The target is a Cro/C1-type helix-turn-helix domain from the bacterium *Filimonas lacunae*, possibly one domain of a longer protein. Folds of this family are compact helical bundles that typically bind DNA. The sequence used here is:

Target: MPRNSTYVKEGILTGKIKTWEQIFDLYSISWIALDSGFRNATLRKKSRDTADFNAKETLKLAALFGLTYGQLHKFNLKCTGNKEYFK

The binder is a 75-residue helical miniprotein, and it starts as:

Starting binder: MKAIKKYLRDAFKSGDVTLREERSIKKRALEMLFGEITEDKVNDVFMAFLKAIDESGMLGENAPEAFEKAVKAVQ

Co-folded model of the target and the binder:
Amino acid sequence: MPRNSTYVKEGILTGKIKTWEQIFDLYSISWIALDSGFRNATLRKKSRDTADFNAKETLKLAALFGLTYGQLHKFNLKCTGNKEYFK
Amino acid sequence: MKAIKKYLRDAFKSGDVTLREERSIKKRALEMLFGEITEDKVNDVFMAFLKAIDESGMLGENAPEAFEKAVKAVQ
């Protein structure tokens, strides 16, 4: 199972990663859950509806990927689509 | 602006605010400041807010200041 946080960081920052499924291709959901303290099912559910991540969770995952809060927050916002978020 | 900053600090204090809730909080803050506001203006302020948060690296303690900076940036 892959565990490549640096590849996730670079993929997000360059725009090559656009979905949480692409994150999981580089850093398995099981490793992320273990490393971040998430339950696997919770992480999968929120990865499919990223508007449900809270600030504490976003900060913890950002730190895990070597991102700032704002960088992961922006990524998660893009995953929801601006229309849903702004409506 | 003082009341708006207190509102934002109180809203983000716990860290339990979801991304979904965050938009509603920011929209309400803009309505408190300007009354009537267009969706284009909301989007402009929101994008400027994200830029300010990226520069600071923190949401909770910097949210009121980031919001104020964003509002000034879009006039």

The site is a mostly helical surface on the target. One side holds D49 to A55, with K56, T58 and L59 just beyond; the other runs from T68 to L77, and Y85, F86 and K87 close the edge. It mixes greasy patches (F53, L59, L77), aromatic rings (Y69, Y85) and charges of both signs (D49, D52, K56, K74). Every structure and every binding effect described here is a model's prediction, not a laboratory result.

The starting binder has no reliably predicted placement on this surface, so its contacts can't be read at the outset. Each round tests one or more replacements on the baseline, the best design so far.

### Round 1: G15D and E39M

What happens when loop residue G15 gains a negative charge and E39, on helix 3, swaps its charge for a greasy methionine? Computed binding stays about level, and the baseline is unchanged. Neither version has a trustworthy placement, so no contact explains the result. The two replacements could also be offsetting each other.

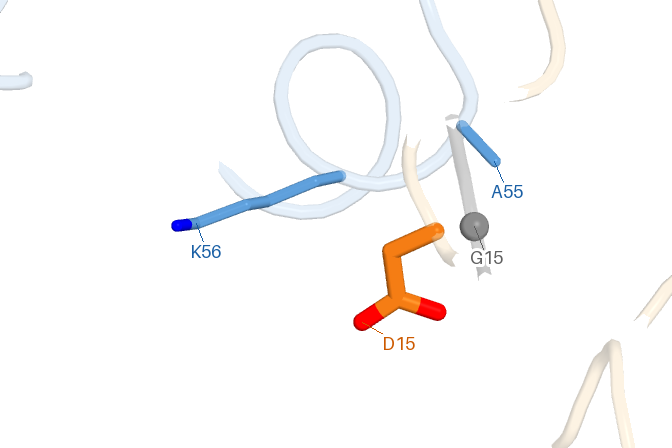
Close-up of G15D, with the old side chain in gray, the new one in orange and target residues A55 and K56 in blue. Dashes in these pictures mark polar contacts in a single prediction; the description keeps to bonds found in a majority of the models.

### Round 2: L19E and R23L

Can helix 2 trade a greasy residue for a charged one at L19E, and do the reverse at R23L? The pair is expected to be a weaker binder, so the baseline keeps L19 and R23. With no dependable placement before or after, the contacts are silent, and the loss can't be pinned on either replacement.

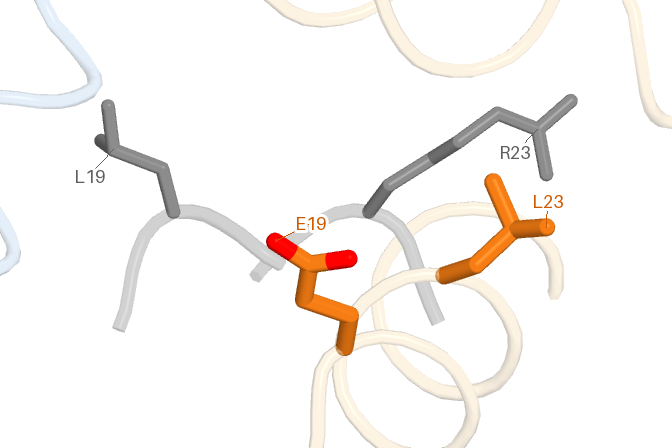
Close-up of L19E and R23L, with the old binder laid onto the new pose and no target residue close enough to be drawn.

### Round 3: T18N and L59I

Do two conservative swaps in the loops matter: T18N, polar for polar, and L59I, greasy for greasy? Together they leave predicted binding about where it was, and the baseline stands. Both replacements roughly preserve the character of the side chain, which may be why so little changes, though the interface is still unresolved.

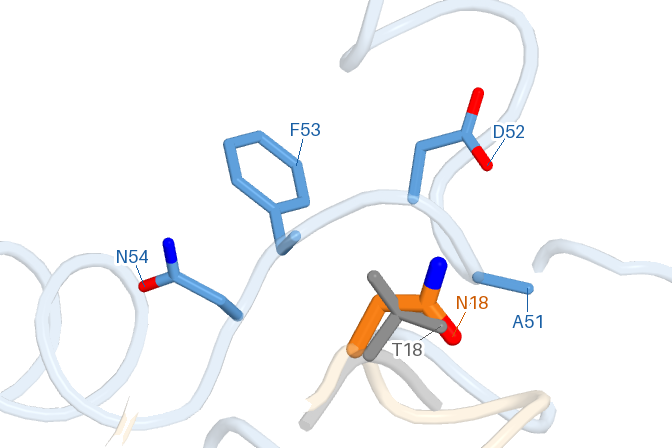
Close-up of T18N, with target residues A51, D52, F53 and N54.

### Round 4: L19F and L50F

Would bigger, aromatic side chains help at L19F on helix 2 and L50F on helix 3? The model sees no real difference, and the baseline keeps both leucines. Phenylalanine is still greasy, so the chemistry is similar; whether the extra bulk helps at one position and hurts at the other can't be told from the pair.

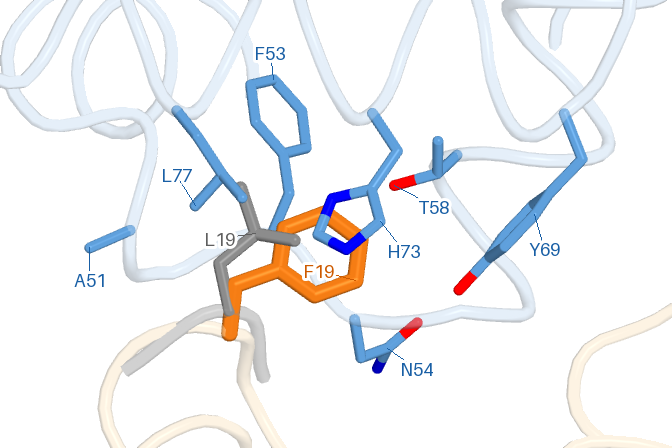
Close-up of L19F, with target residues A51, F53, N54, T58, Y69, H73 and L77.

### Round 5: F12L and K27R

What if F12 on helix 1 shrinks to leucine, while K27 on helix 2 becomes arginine and keeps its positive charge? This pair brings a predicted gain, and both replacements join the baseline. The new design also has a readable placement on the target. Yet neither L12 nor R27 holds a lasting contact with it, so the benefit may be indirect, perhaps through the binder's own fold. The contacts don't settle that, or say which replacement matters.

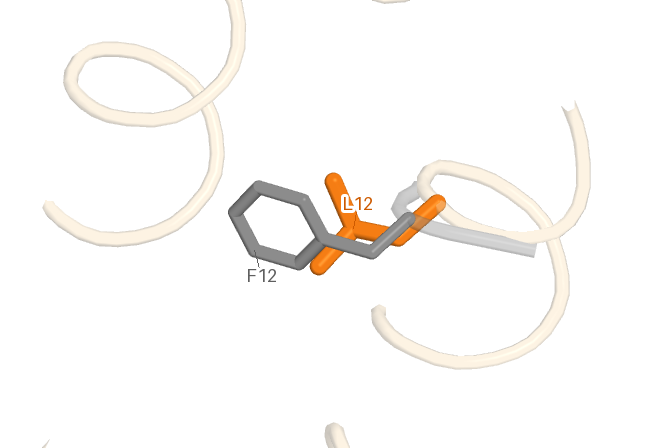
Close-up of F12L, with no target residue close enough to be drawn.

### Round 6: N43D

N43 on helix 3 now hydrogen-bonds through its side chain to the backbone of the target's E84. Can aspartate, nearly the same size but negatively charged, stand in? N43D is computed to be unfavorable, and N43 stays in the baseline. The variant loses its dependable placement, and with it any visible bond to E84. A negative charge beside the acidic E84 is a likely reason.

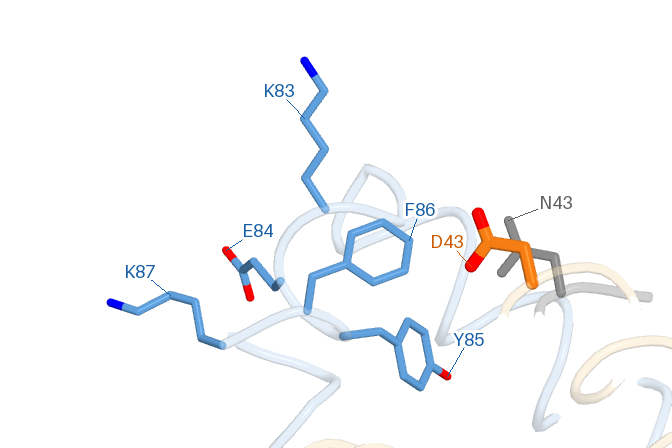
Close-up of N43D, with target residues K83, E84, Y85, F86 and K87.

### Round 7: R23Y

On helix 2, R23 hydrogen-bonds to the backbone of target E84 and lies against Y85. Does it matter if the long, charged side chain becomes an aromatic one, R23Y? On its own, the replacement makes next to no difference to predicted binding, and the baseline keeps R23. Y23 retains both contacts, which fits the flat result. Elsewhere, the binder's D16 gains a salt bridge with K56 and L19 reaches T58 and N76, but these additions bring no clear benefit.

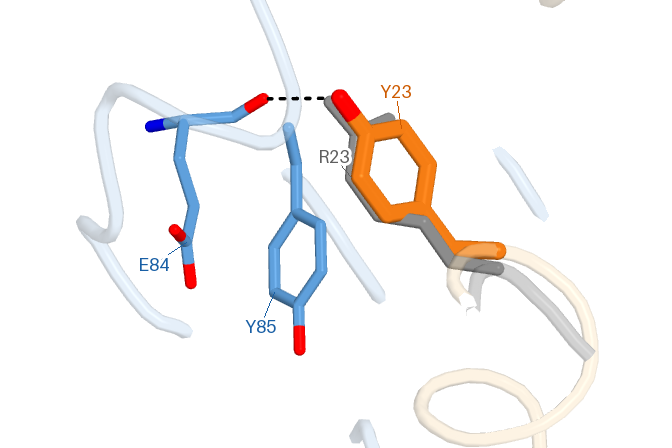
Close-up of R23Y, with target residues E84 and Y85.

### Round 8: D16T, L19Y and R20L

How much does the start of helix 2 and the loop before it tolerate, if D16T removes a charge, L19Y adds a ring and a hydroxyl, and R20L removes another charge? Very little: the trio is predicted to destabilize the complex by a large margin, and none of it is kept. In the baseline, L19 nestles against A51, F53 and H73, while R20 forms salt bridges with D49 and D52. D16 makes only slight contact with N54 and K56. Leucine can't replace arginine's charge opposite two aspartates, a probable part of the loss, but the three changes aren't separated.

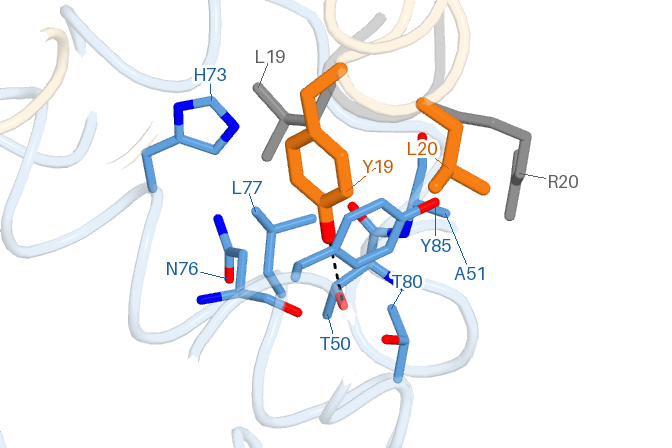
Close-up of L19Y and R20L, with target residues T50, A51, H73, N76, L77, T80 and Y85.

### Round 9: N43M and D54I

What if two polar residues on helix 3 turn greasy, N43M and D54I? Computed binding goes down sharply, and the baseline keeps both originals. N43 had its bond to the E84 backbone; D54 had hydrogen bonds to T68 and to the backbone of G70. Methionine and isoleucine side chains can't make such bonds, which probably contributes. The variant has no reliable placement, and the blame can't be divided between the two.

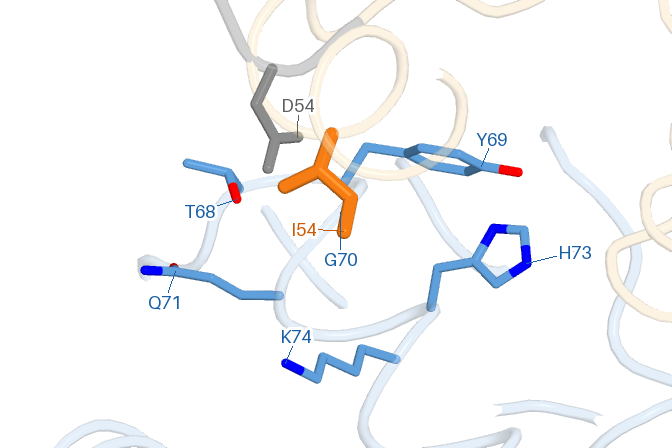
Close-up of D54I, with the variant laid onto the earlier design's pose and target residues T68, Y69, G70, Q71, H73 and K74.

### Round 10: D16W and R23K

Can the loop take a large aromatic at D16W while helix 2 keeps its positive charge in a different form, R23K? The combination is expected to be a weaker binder, and the baseline doesn't change. D16W gives up a negative charge near target K56, which may cost something. R23's contacts with E84 and Y85 also disappear from view as the placement becomes uncertain, so lysine's own effect remains open.

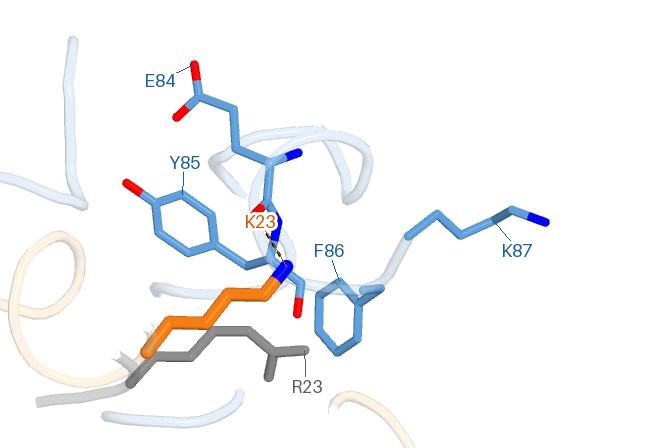
Close-up of R23K, with target residues E84, Y85, F86 and K87.

### Round 11: E22L

E22 on helix 2 hydrogen-bonds to the target's Y69. Would a greasy leucine, E22L, do as well next to that ring? It comes with a predicted loss, and E22 remains in the baseline. Here a single replacement is tested, so the effect belongs to this position. Leucine's side chain can't hydrogen-bond, the simplest explanation for the drop.

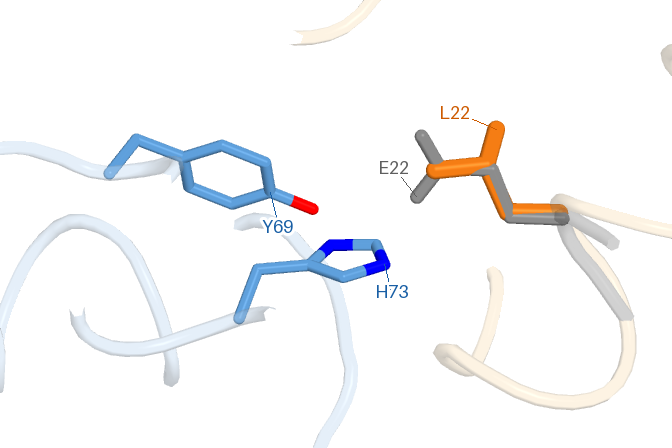
Close-up of E22L, with target residues Y69 and H73.

### Round 12: V17I, R23Y and K26V

R23Y returns, now with V17I in the loop and K26V further along helix 2. Does the company change the answer? The trio is predicted to stabilize the complex strongly, and all three replacements enter the baseline. Y23 keeps its bond to the E84 backbone and its contact with Y85, and now also touches L77, a greasy neighbor that suits an aromatic ring. I17 retains the backbone-to-backbone hydrogen bond with A55 that V17 had, and V26 has no lasting target contact, like K26 before it. D16 again pairs with K56, and L19 again reaches T58 and N76. The gain belongs to the group until something separates it.

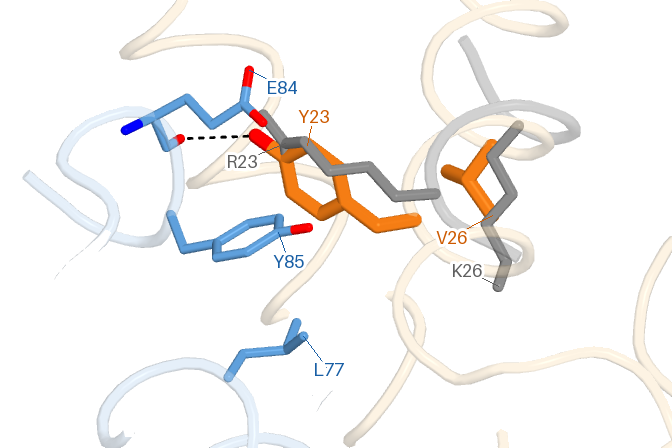
Close-up of R23Y and K26V, with target residues L77, E84 and Y85.

### Round 13: Y23R

With I17 and V26 in place, does Y23 still matter, or can arginine come back through Y23R? Reverting it makes the design a far weaker predicted binder, so Y23 stays in the baseline. R23 recovers the bond to E84 and the contact with Y85 but not the one with L77. That missing greasy contact is a reasonable suspect. Since the same exchange was nearly neutral in the earlier baseline, tyrosine's value appears to depend on its surroundings.

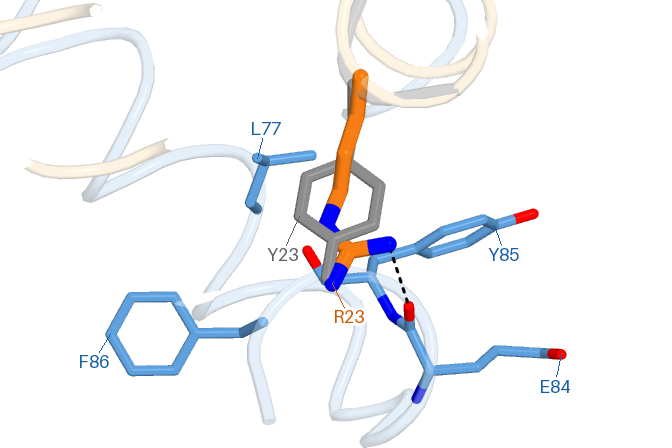
Close-up of Y23R, with target residues L77, E84, Y85 and F86.

### Round 14: L50Q

L50 on helix 3 sits against target G70 and H73. Could a polar side chain of similar length, L50Q, do better by bonding to the histidine? The model puts this replacement far behind, and the baseline keeps L50. Q50 does gain a hydrogen bond to H73 and a contact with L77. Meanwhile, L19 loses F53 and T58, and E22 loses its bond to Y69. The likely lesson is that a polar group is costly in a largely greasy contact, even when it finds a partner.

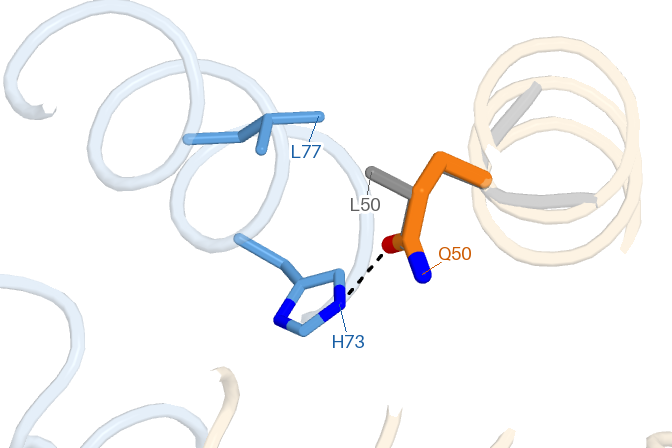
Close-up of L50Q, with the old binder laid onto the new pose and target residues H73 and L77.

### Round 15: K5L

K5 lies on helix 1, with no steady contact to the target. Does exchanging its charge for a greasy leucine, K5L, register at all? It is computed to be favorable, a plain gain, and L5 joins the baseline. L5 doesn't settle against the target either, so the contacts offer no explanation; an effect within the binder is possible but unproven.

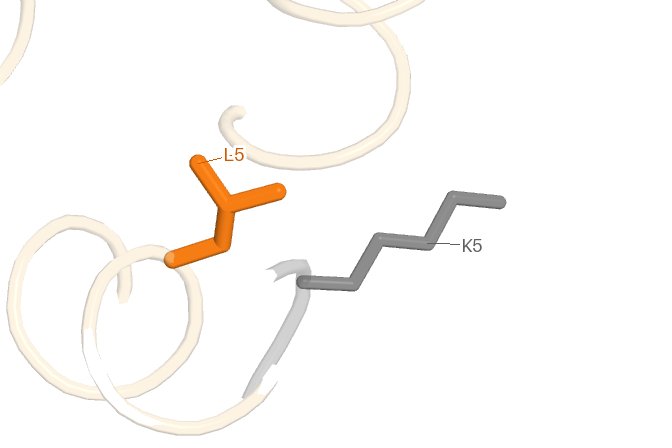
Close-up of K5L, with no target residue close enough to be drawn.

### Round 16: T18F

T18, in the loop before helix 2, rests against target D52. Is there room to gain from a large ring, T18F? Predicted binding falls heavily, and T18 stays in the baseline. F18 still meets D52 and adds N54, but both are polar and offer a greasy ring little. The binder's L59 also loses its contact with the target's own L59. Bulk and poor chemical match are the probable problems.

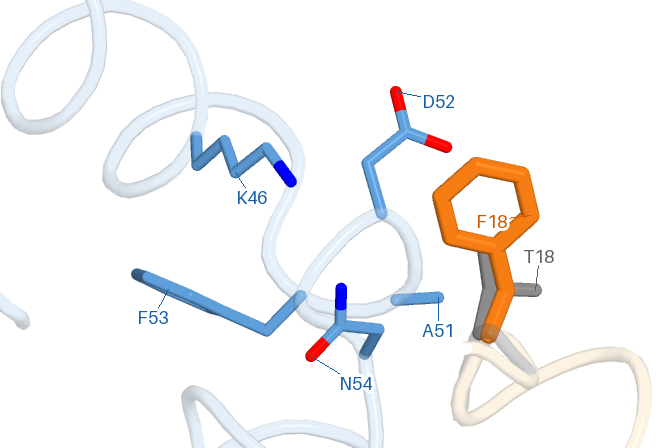
Close-up of T18F, with target residues K46, A51, D52, F53 and N54.

### Round 17: N43L, M47L and A66H

Can helix 3 become greasier at N43L, change shape at M47L, and helix 4 take a polar ring at A66H, all at once? The sum is roughly neutral in the model, and the baseline keeps N43, M47 and A66. L43 swaps N43's contact with Y85 for a faint one with L77; L47 keeps K74 but drops F86; H66, like A66, has no steady contact. Small gains and losses may cancel, but the trio can't show it.

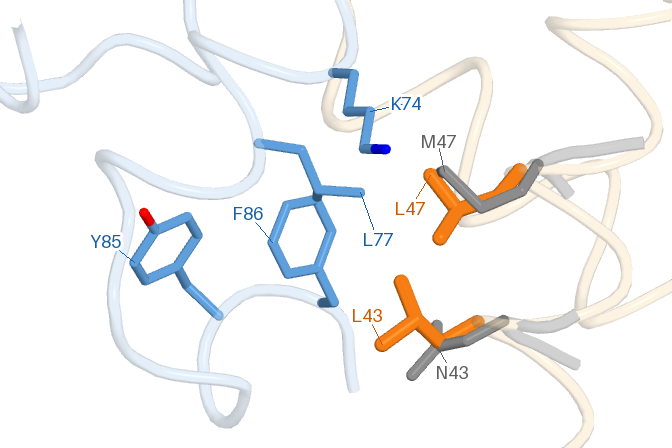
Close-up of N43L and M47L, with target residues K74, L77, Y85 and F86.

### The final design

The best design is the baseline from round 15, carrying K5L, F12L, V17I, R23Y, K26V and K27R. It is expected to be a far stronger binder than the starting design, and its placement on the target is predicted with confidence.

Final binder: MKAILKYLRDALKSGDITLREEYSIVRRALEMLFGEITEDKVNDVFMAFLKAIDESGMLGENAPEAFEKAVKAVQ

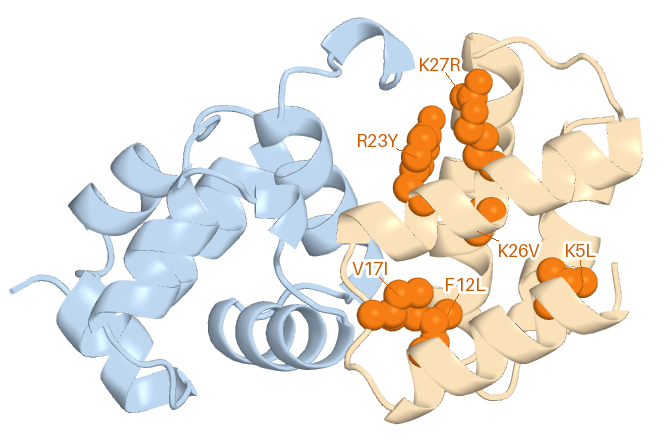
The whole final complex, with the target in pale blue, the binder in pale orange and the side chains that differ from the start as orange spheres.

### What this target wants from a binder

The predictions favor a binder that sets helix 2, the loop before it and helix 3 against the target. The greasy center is formed by L19, F46, L50, I53 and L59, facing A51, F53, L59, Y69, H73 and L77. L50 has the clearest support, since glutamine alone is strongly unfavorable there. At L19, glutamate and tyrosine appear only in losing combinations, while phenylalanine appears in a neutral one, so a greasy side chain is the safer choice. F46 and I53 are never varied.

Around that center, charge and polarity should match the partner. R20 faces D49 and D52, D16 faces K56, and D54 bonds to T68 and the G70 backbone; replacements there fare badly, but always in company. E22 is tested alone, and its bonding partners Y69 and H73 favor keeping a polar side chain. Position 23 favors tyrosine beside L77 and Y85, at least with I17 and V26 present. Position 18 favors something small.

N43 calls for more caution: aspartate alone is unfavorable near E84, yet leucine is tolerated in a later, mixed round. Finally, L5 helps without touching the target, as does the pair L12 and R27, so positions away from the interface deserve testing too. What the predictions advise against is a polar group in the greasy center, a bulky ring at position 18, and the loss of a charge or hydrogen bond that already has a partner.